# Minibinder variants against a bacterial glutaredoxin family protein

The target was a glutaredoxin family protein from bacteria.

Target sequence: MTMADEVFLYALSTCPWCRKAKQWFADNQVPFDYVDIDQLKGAEQDAAAEKAYELSGARRFPVAVINGEVVAGYNPSRYLELLKSGGW

Starting binder sequence: SSIKERMGDVTARKLKKDPKAIDIVVDAFKEHAPDLGISPSLVDFVADALKQESPEDVGEMMMSFGKLAEPEKGRRFADDLISRLQN

This is the structural model for those sequences.
């Protein structure tokens, strides 16, 4: 029995790498949630951008939080390492 | 195709030919950021990302930001960027 993964993406709707990451999780049948920061307004957008930077320490999108671990940028190899469902 | 799609194509073609044109793209993006709905905290993120993206992906991002904006503001951005890149 595989335990469910917890996957959240800080993304931009305008960012091709973010779309690639979303597609990758979908293709691998990994449920995920996300926020498209560029779709937020004003102070909410600022706060989300600052949170993404606090998590990763990098100015890169997407920022994935997978089972509590942070991955900056599009990195499927790292995603596979952190996913419980993708181990075997 | 829309002026925003043309901006994307012009951007990609210019960057394939002259990668240093990325500085022109970044400067235009920063100048128009308020009109594109991009907050001060996000603008630097996008600027840094643009410098790491392929010419095709940069073009796609410019088109997408132009389409995300209010029509007149997106058109103004597209006109300006195309003009800068063709000079």

All structures and binding outcomes described here were computed rather than measured.

## Helix 3 and its neighbours

The first candidate was M61Y, in helix 4 of the binder, where the methionine lay against target P16. The binder with M61Y was predicted to match the starting design, which remained the baseline. The tyrosine spread across target T14, C15 and P16, so covering more of this surface brought no evident benefit.

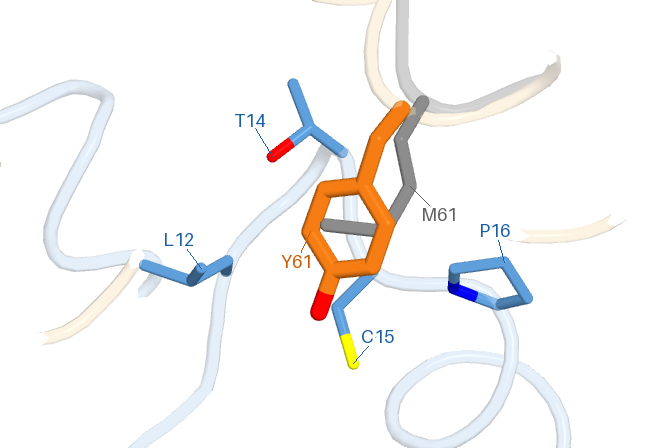
M61Y beside target L12, T14, C15 and P16, with the old side chain in gray, the new one in orange and target residues in blue. Dashes in these pictures mark polar contacts in a single prediction; the description keeps to bonds found in a majority of the models.

L42K replaced a helix 3 leucine that nestled among target L12, I37, D38, Q45, A49 and F61. Its predicted binding outlook was strongly negative. The complex could no longer be modelled with confidence, probably because lysine brought a charge into a largely nonpolar pocket.

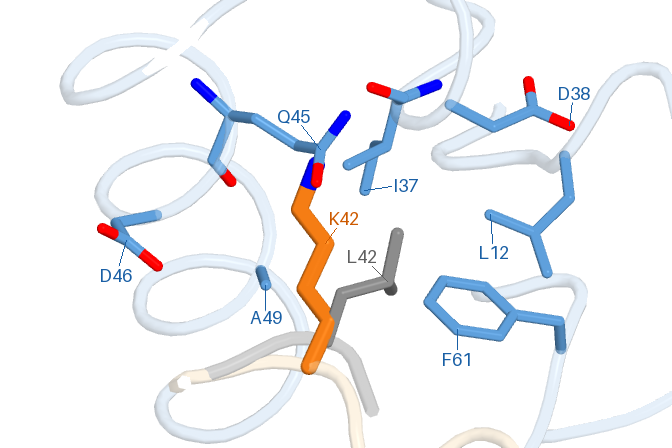
L42K laid onto the earlier design's pose, among target L12, I37, D38, Q45, A49 and F61.

Further along helix 3, D48E lengthened an aspartate that formed a salt bridge with target R59. With this replacement, binding was expected to persist unchanged. The glutamate still leaned on R59 but lost the salt bridge, which suggested that the charge pair contributed little.

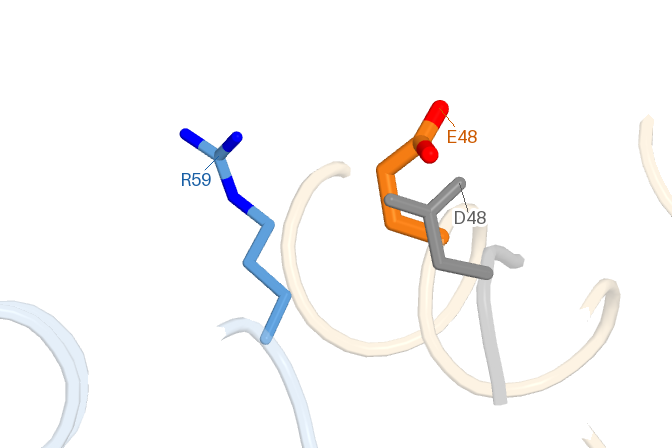
D48E next to target R59.

L42H put a histidine in place of the leucine that reached target L12, I37 and F61. The computed binding call was a large loss. No reliable bound arrangement emerged. A flat, polar ring was probably a poor substitute for a branched hydrocarbon in this pocket.

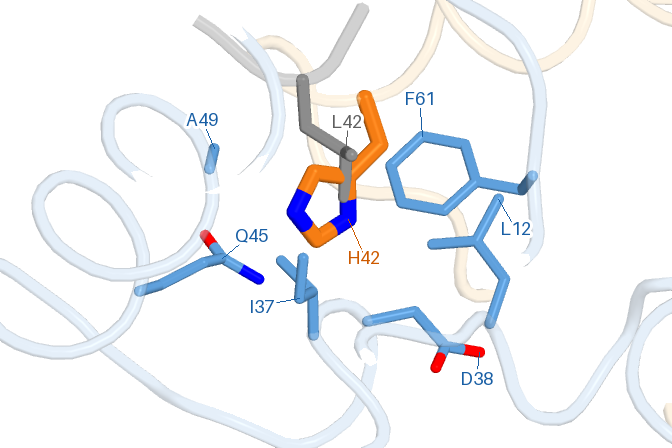
L42H among target L12, I37, D38, Q45, A49 and F61.

S39I changed the binder loop before helix 3, where the serine side chain hydrogen-bonded to target Q45 and D46. This candidate was predicted to underperform the baseline. Isoleucine kept the backbone bond to Q45 and touched both residues, but had no hydroxyl for the other bonds. Binder I38 gained contact with target D38, while binder S41 lost some of its hold on target D46 and its bond to E50. The serine at 39 seemed to support a small polar network at the start of the helix.

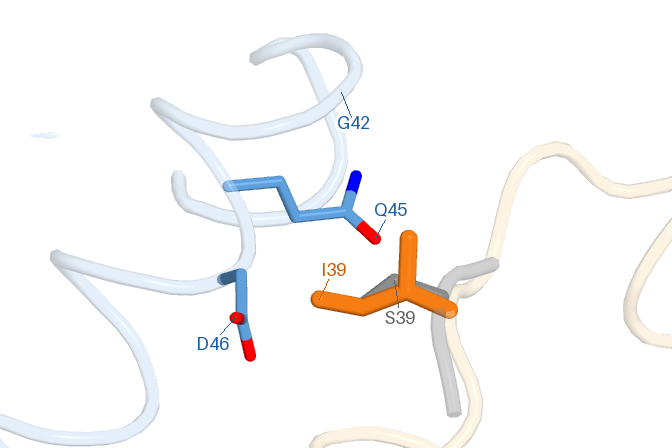
S39I near target G42, Q45 and D46.

L42M/E53V altered both the pocket leucine and a binder loop glutamate that hydrogen-bonded to target W17. The modelled outlook for binding was negative. Methionine reached only target L12, I37 and Q45, and valine hardly grazed W17. Binder S41 again lost bonds to target D46 and E50, and binder I38 met target D38. A less complete fit in the pocket was a plausible cause, though neither replacement was tried alone.

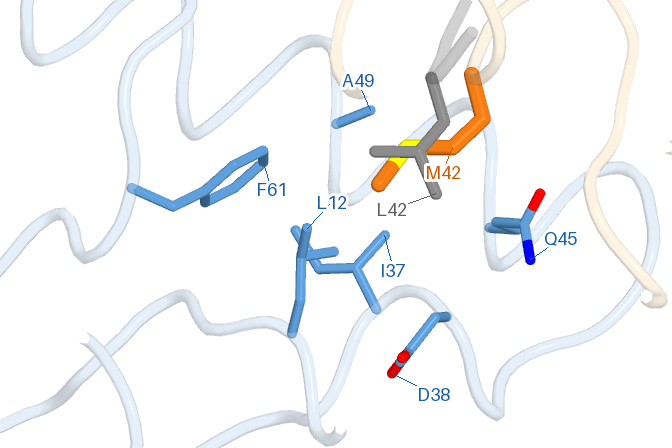
L42M among target L12, I37, D38, Q45, A49 and F61.

L42S/D48Q shortened the same leucine and neutralized the binder's salt-bridge partner for target R59. Binding was expected to weaken sharply. The binder could not be placed on the target with any certainty. The single replacements at 42 made the small, polar serine the likelier cause, but a contribution from D48Q could not be excluded.

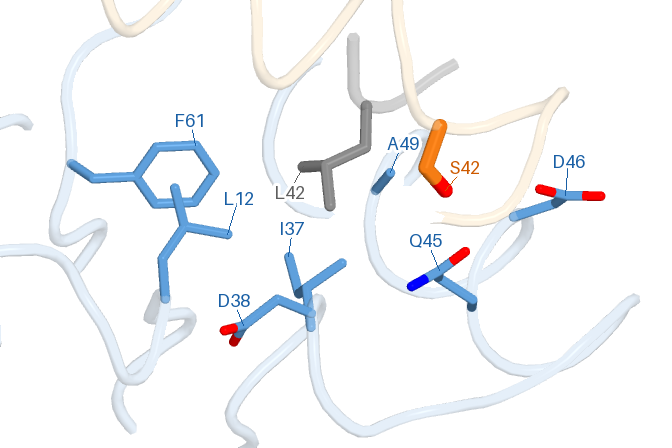
L42S among target L12, I37, D38, Q45, A49 and F61.

## The target-facing sides of helices 3 and 4

F45I replaced a helix 3 phenylalanine that rested against target Y53, A58, R59 and F61. The computed binding call was a gain, and F45I entered the baseline. Isoleucine kept R59 and F61, gave up Y53 and A58, and picked up target A49. It may have sat better against A49, which also bordered the pocket for binder L42.

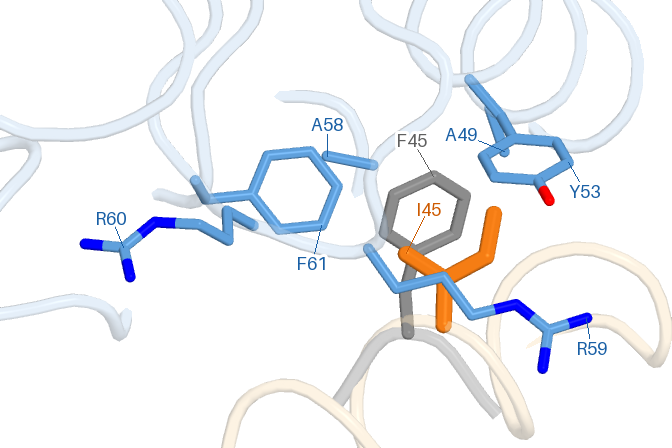
F45I with target A49, Y53, A58, R59, R60 and F61.

S41I/S64N replaced two binder serines. S41 in helix 3 had hydrogen-bonded to target D46 and E50, and S64 in helix 4 had touched target T14. The binder with both replacements was predicted to outbind the baseline, and both were carried forward. I41 lay against D46 and E50 without hydrogen bonds, N64 added a bond to the backbone of T14, and binder I38 met target D38. Either the larger nonpolar surface or the longer reach of the amide could have helped, and their effects were not separated.

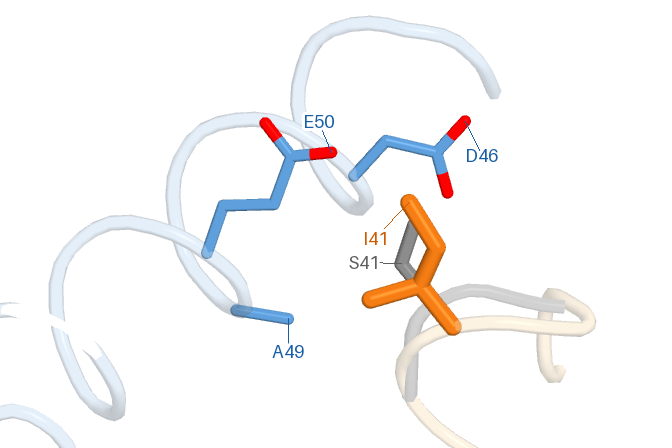
S41I beside target D46, A49 and E50.

D44L/L68I changed a helix 3 aspartate that only brushed target R59 and a helix 4 leucine that contacted target D38 and Q39. The predicted binding outlook was neutral, and the baseline stood. L44 stayed at the fringe of R59, while I68 shifted to target T14. Both positions appeared tolerant, unless opposing effects had cancelled.

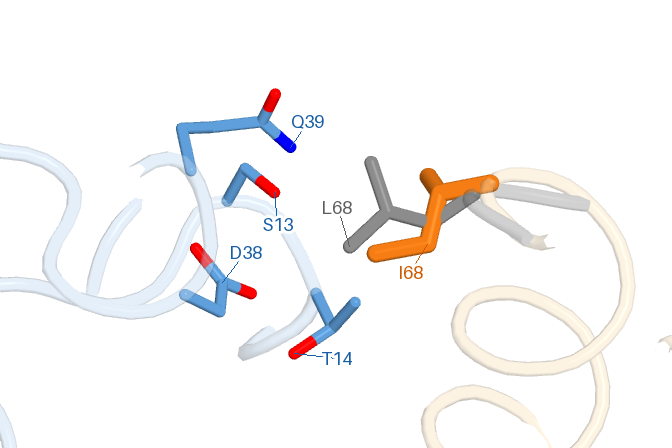
L68I near target S13, T14, D38 and Q39.

I45W put the largest side chain where the binder's isoleucine met target A49, R59 and F61. With it, binding was expected to weaken. Tryptophan kept R59 and F61 and reached target A52 and Y53, but neither it nor binder L42 touched A49. Like phenylalanine, it may have been poorly seated against that part of the target helix.

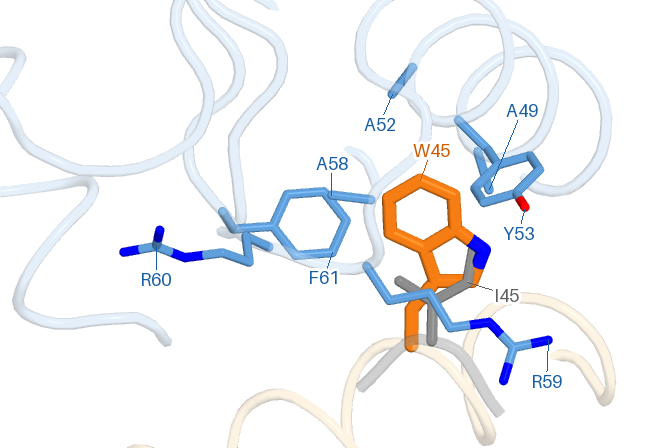
I45W with target A49, A52, Y53, R59 and F61.

I45L exchanged the same isoleucine for its isomer. The computed binding call was no change, so isoleucine stayed. Leucine retained target A49, R59 and F61 and added Y53, while binder Q52 bonded to the backbone of R59. The branching of the side chain apparently mattered little here.

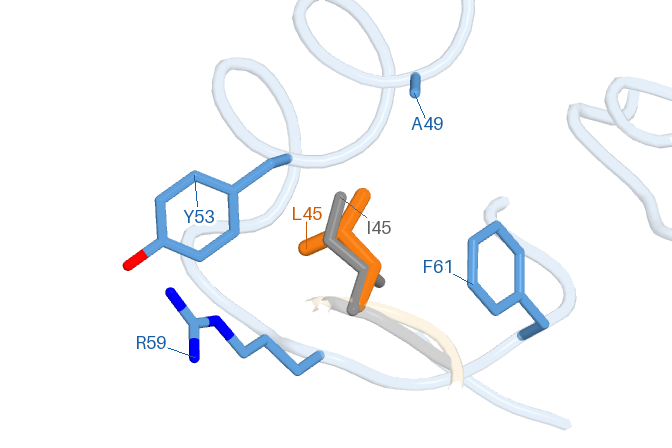
I45L with target A49, Y53, R59 and F61.

N64L/D79E replaced the binder asparagine bonded to the backbone of target T14, along with a helix 5 aspartate that had no lasting target contact. This candidate was predicted to bind less well than the baseline. Leucine touched T14 without the hydrogen bond, and E79 stayed clear of the target. Binder L68 lost target D38 and Q39, although binder Q52 gained contacts with target R59 and R60. The missing amide at 64 was the more plausible cause, but it was not isolated.

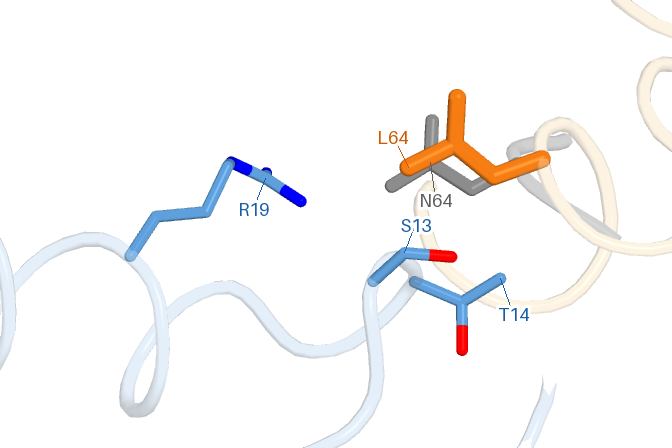
N64L near target S13, T14 and R19.

## In and around helix 3 and the following loop

E53D shortened the binder loop glutamate that hydrogen-bonded to target W17. The modelled binding outlook was neutral, and the replacement was not kept. Aspartate made no consistent contact with the target, while binder Q52 bonded to the backbone of target R59. The bond from position 53 to W17 seemed dispensable.

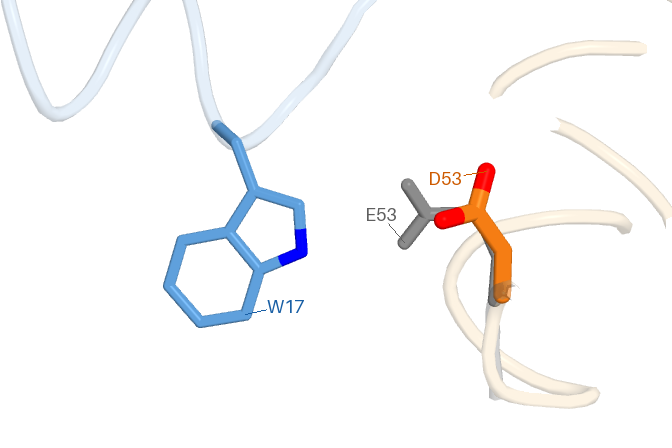
E53D near target W17.

V43A trimmed a helix 3 valine that had no regular contact with the target. Binding was expected to strengthen, and V43A joined the baseline. Alanine did not engage the target either, and the only new contact was from binder Q52 to the backbone of target R59. That bond had also appeared in candidates that did not improve, so the contacts did not explain the result.

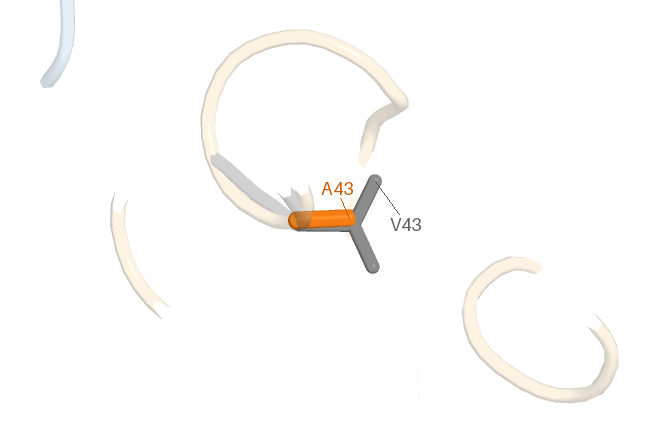
V43A in the binder, with no target residue close enough to be drawn.

I45E introduced a charge where the binder's isoleucine lay against target A49, R59 and F61. The computed binding call was no change, leaving the baseline as it was. Glutamate touched the same three residues and formed no salt bridge with R59. Its methylene groups may have supplied enough of the packing that isoleucine had provided.

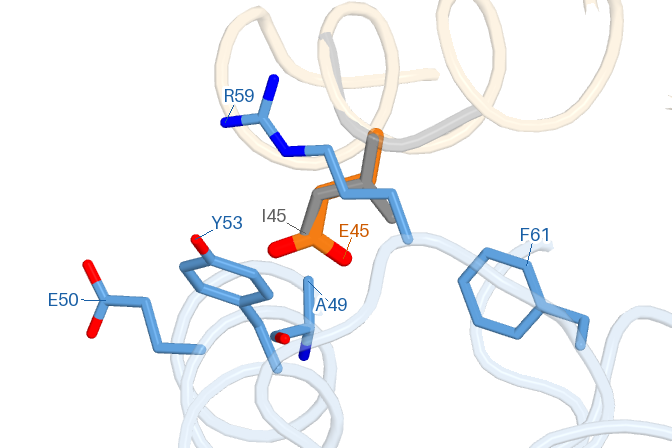
I45E with target A49, E50, Y53, R59 and F61.

I45E/F65R combined that replacement with one in helix 4, where the phenylalanine rested on target T14. The binder with this pair was predicted to underperform the baseline. Arginine hydrogen-bonded to T14 and formed a salt bridge with target D38, but binder L68 lost D38 and binder E45 lost target F61. Binder V46 and A49 newly touched target L12 and F61, respectively. Since I45E alone had been neutral, the loss pointed to F65R, at least in this pairing. Its new polar contacts may have come at the cost of a shifted fit.

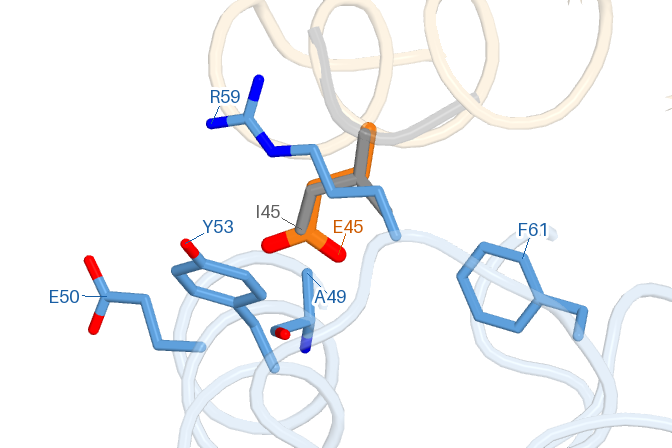
I45E, as part of I45E/F65R, with target A49, E50, Y53, R59 and F61.

E53M placed a nonpolar side chain where the binder's glutamate bonded to target W17. The predicted outlook for binding was neutral, so glutamate stayed. Methionine lay against W17, binder M61 gained target T14, and binder L68 lost target D38. As with E53D, the nature of the contact with W17 appeared to matter little.

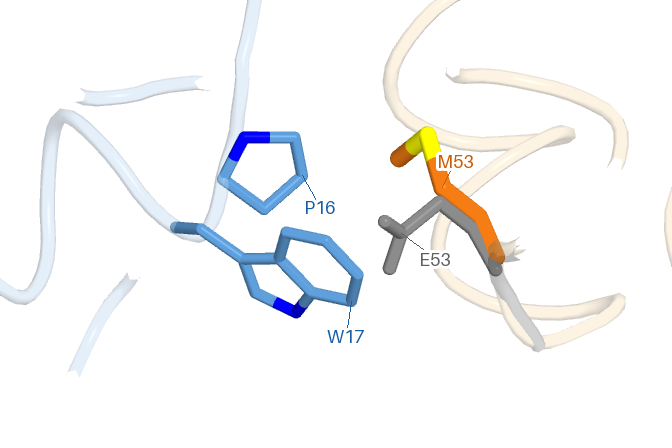
E53M beside target P16 and W17.

I45Y set a phenol ring in place of the binder isoleucine that touched target A49, R59 and F61. Binding was expected to stay about the same, and isoleucine was retained. Tyrosine kept all three contacts, added target A52 and Y53, and hydrogen-bonded to the backbones of target A58 and R60. Bulk alone therefore could not explain the poorer predictions for phenylalanine and tryptophan. Unlike them, tyrosine touched A49, which may have been the relevant difference.

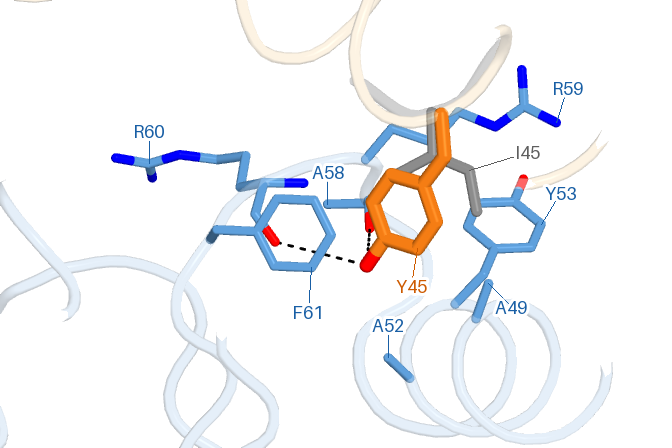
I45Y with target A49, A52, Y53, A58, R59, R60 and F61.

## The whole interface

The best design carried S41I/V43A/F45I/S64N. It was predicted to bind far better than the starting design, and its interface was modelled with confidence.

Final binder sequence: SSIKERMGDVTARKLKKDPKAIDIVVDAFKEHAPDLGISPILADIVADALKQESPEDVGEMMMNFGKLAEPEKGRRFADDLISRLQN

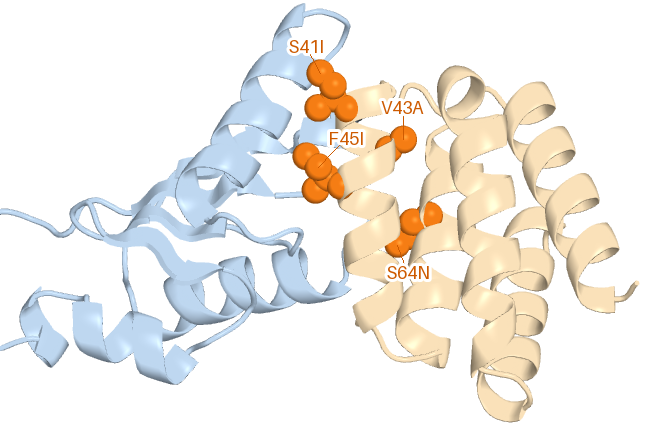
The final complex, with the target in pale blue, the binder in pale orange and the side chains that differ from the start as orange spheres.

Above all, the predictions favored leucine at binder position 42, in the pocket around target L12, I37 and A49. Lysine and histidine there were very costly, and pairs containing serine or methionine also lost ground. At binder position 45, they favored a side chain touching target A49 along with R59 and F61. Isoleucine, leucine, glutamate and tyrosine all did so, whereas phenylalanine and tryptophan missed A49 and were the ones to avoid.

Around this centre, the predictions favored serine at binder position 39 for its hydrogen bonds to target Q45 and D46. They also favored the pairing of isoleucine at 41, against target D46 and E50, with asparagine at 64, bonded to the backbone of target T14. Alanine was preferred to valine at binder position 43 for no clear reason, and phenylalanine appeared safer than arginine at 65. Binder positions 44, 48, 53, 61 and 68 each accepted at least one replacement with little predicted effect, and extra contacts alone were no assurance of stronger predicted binding.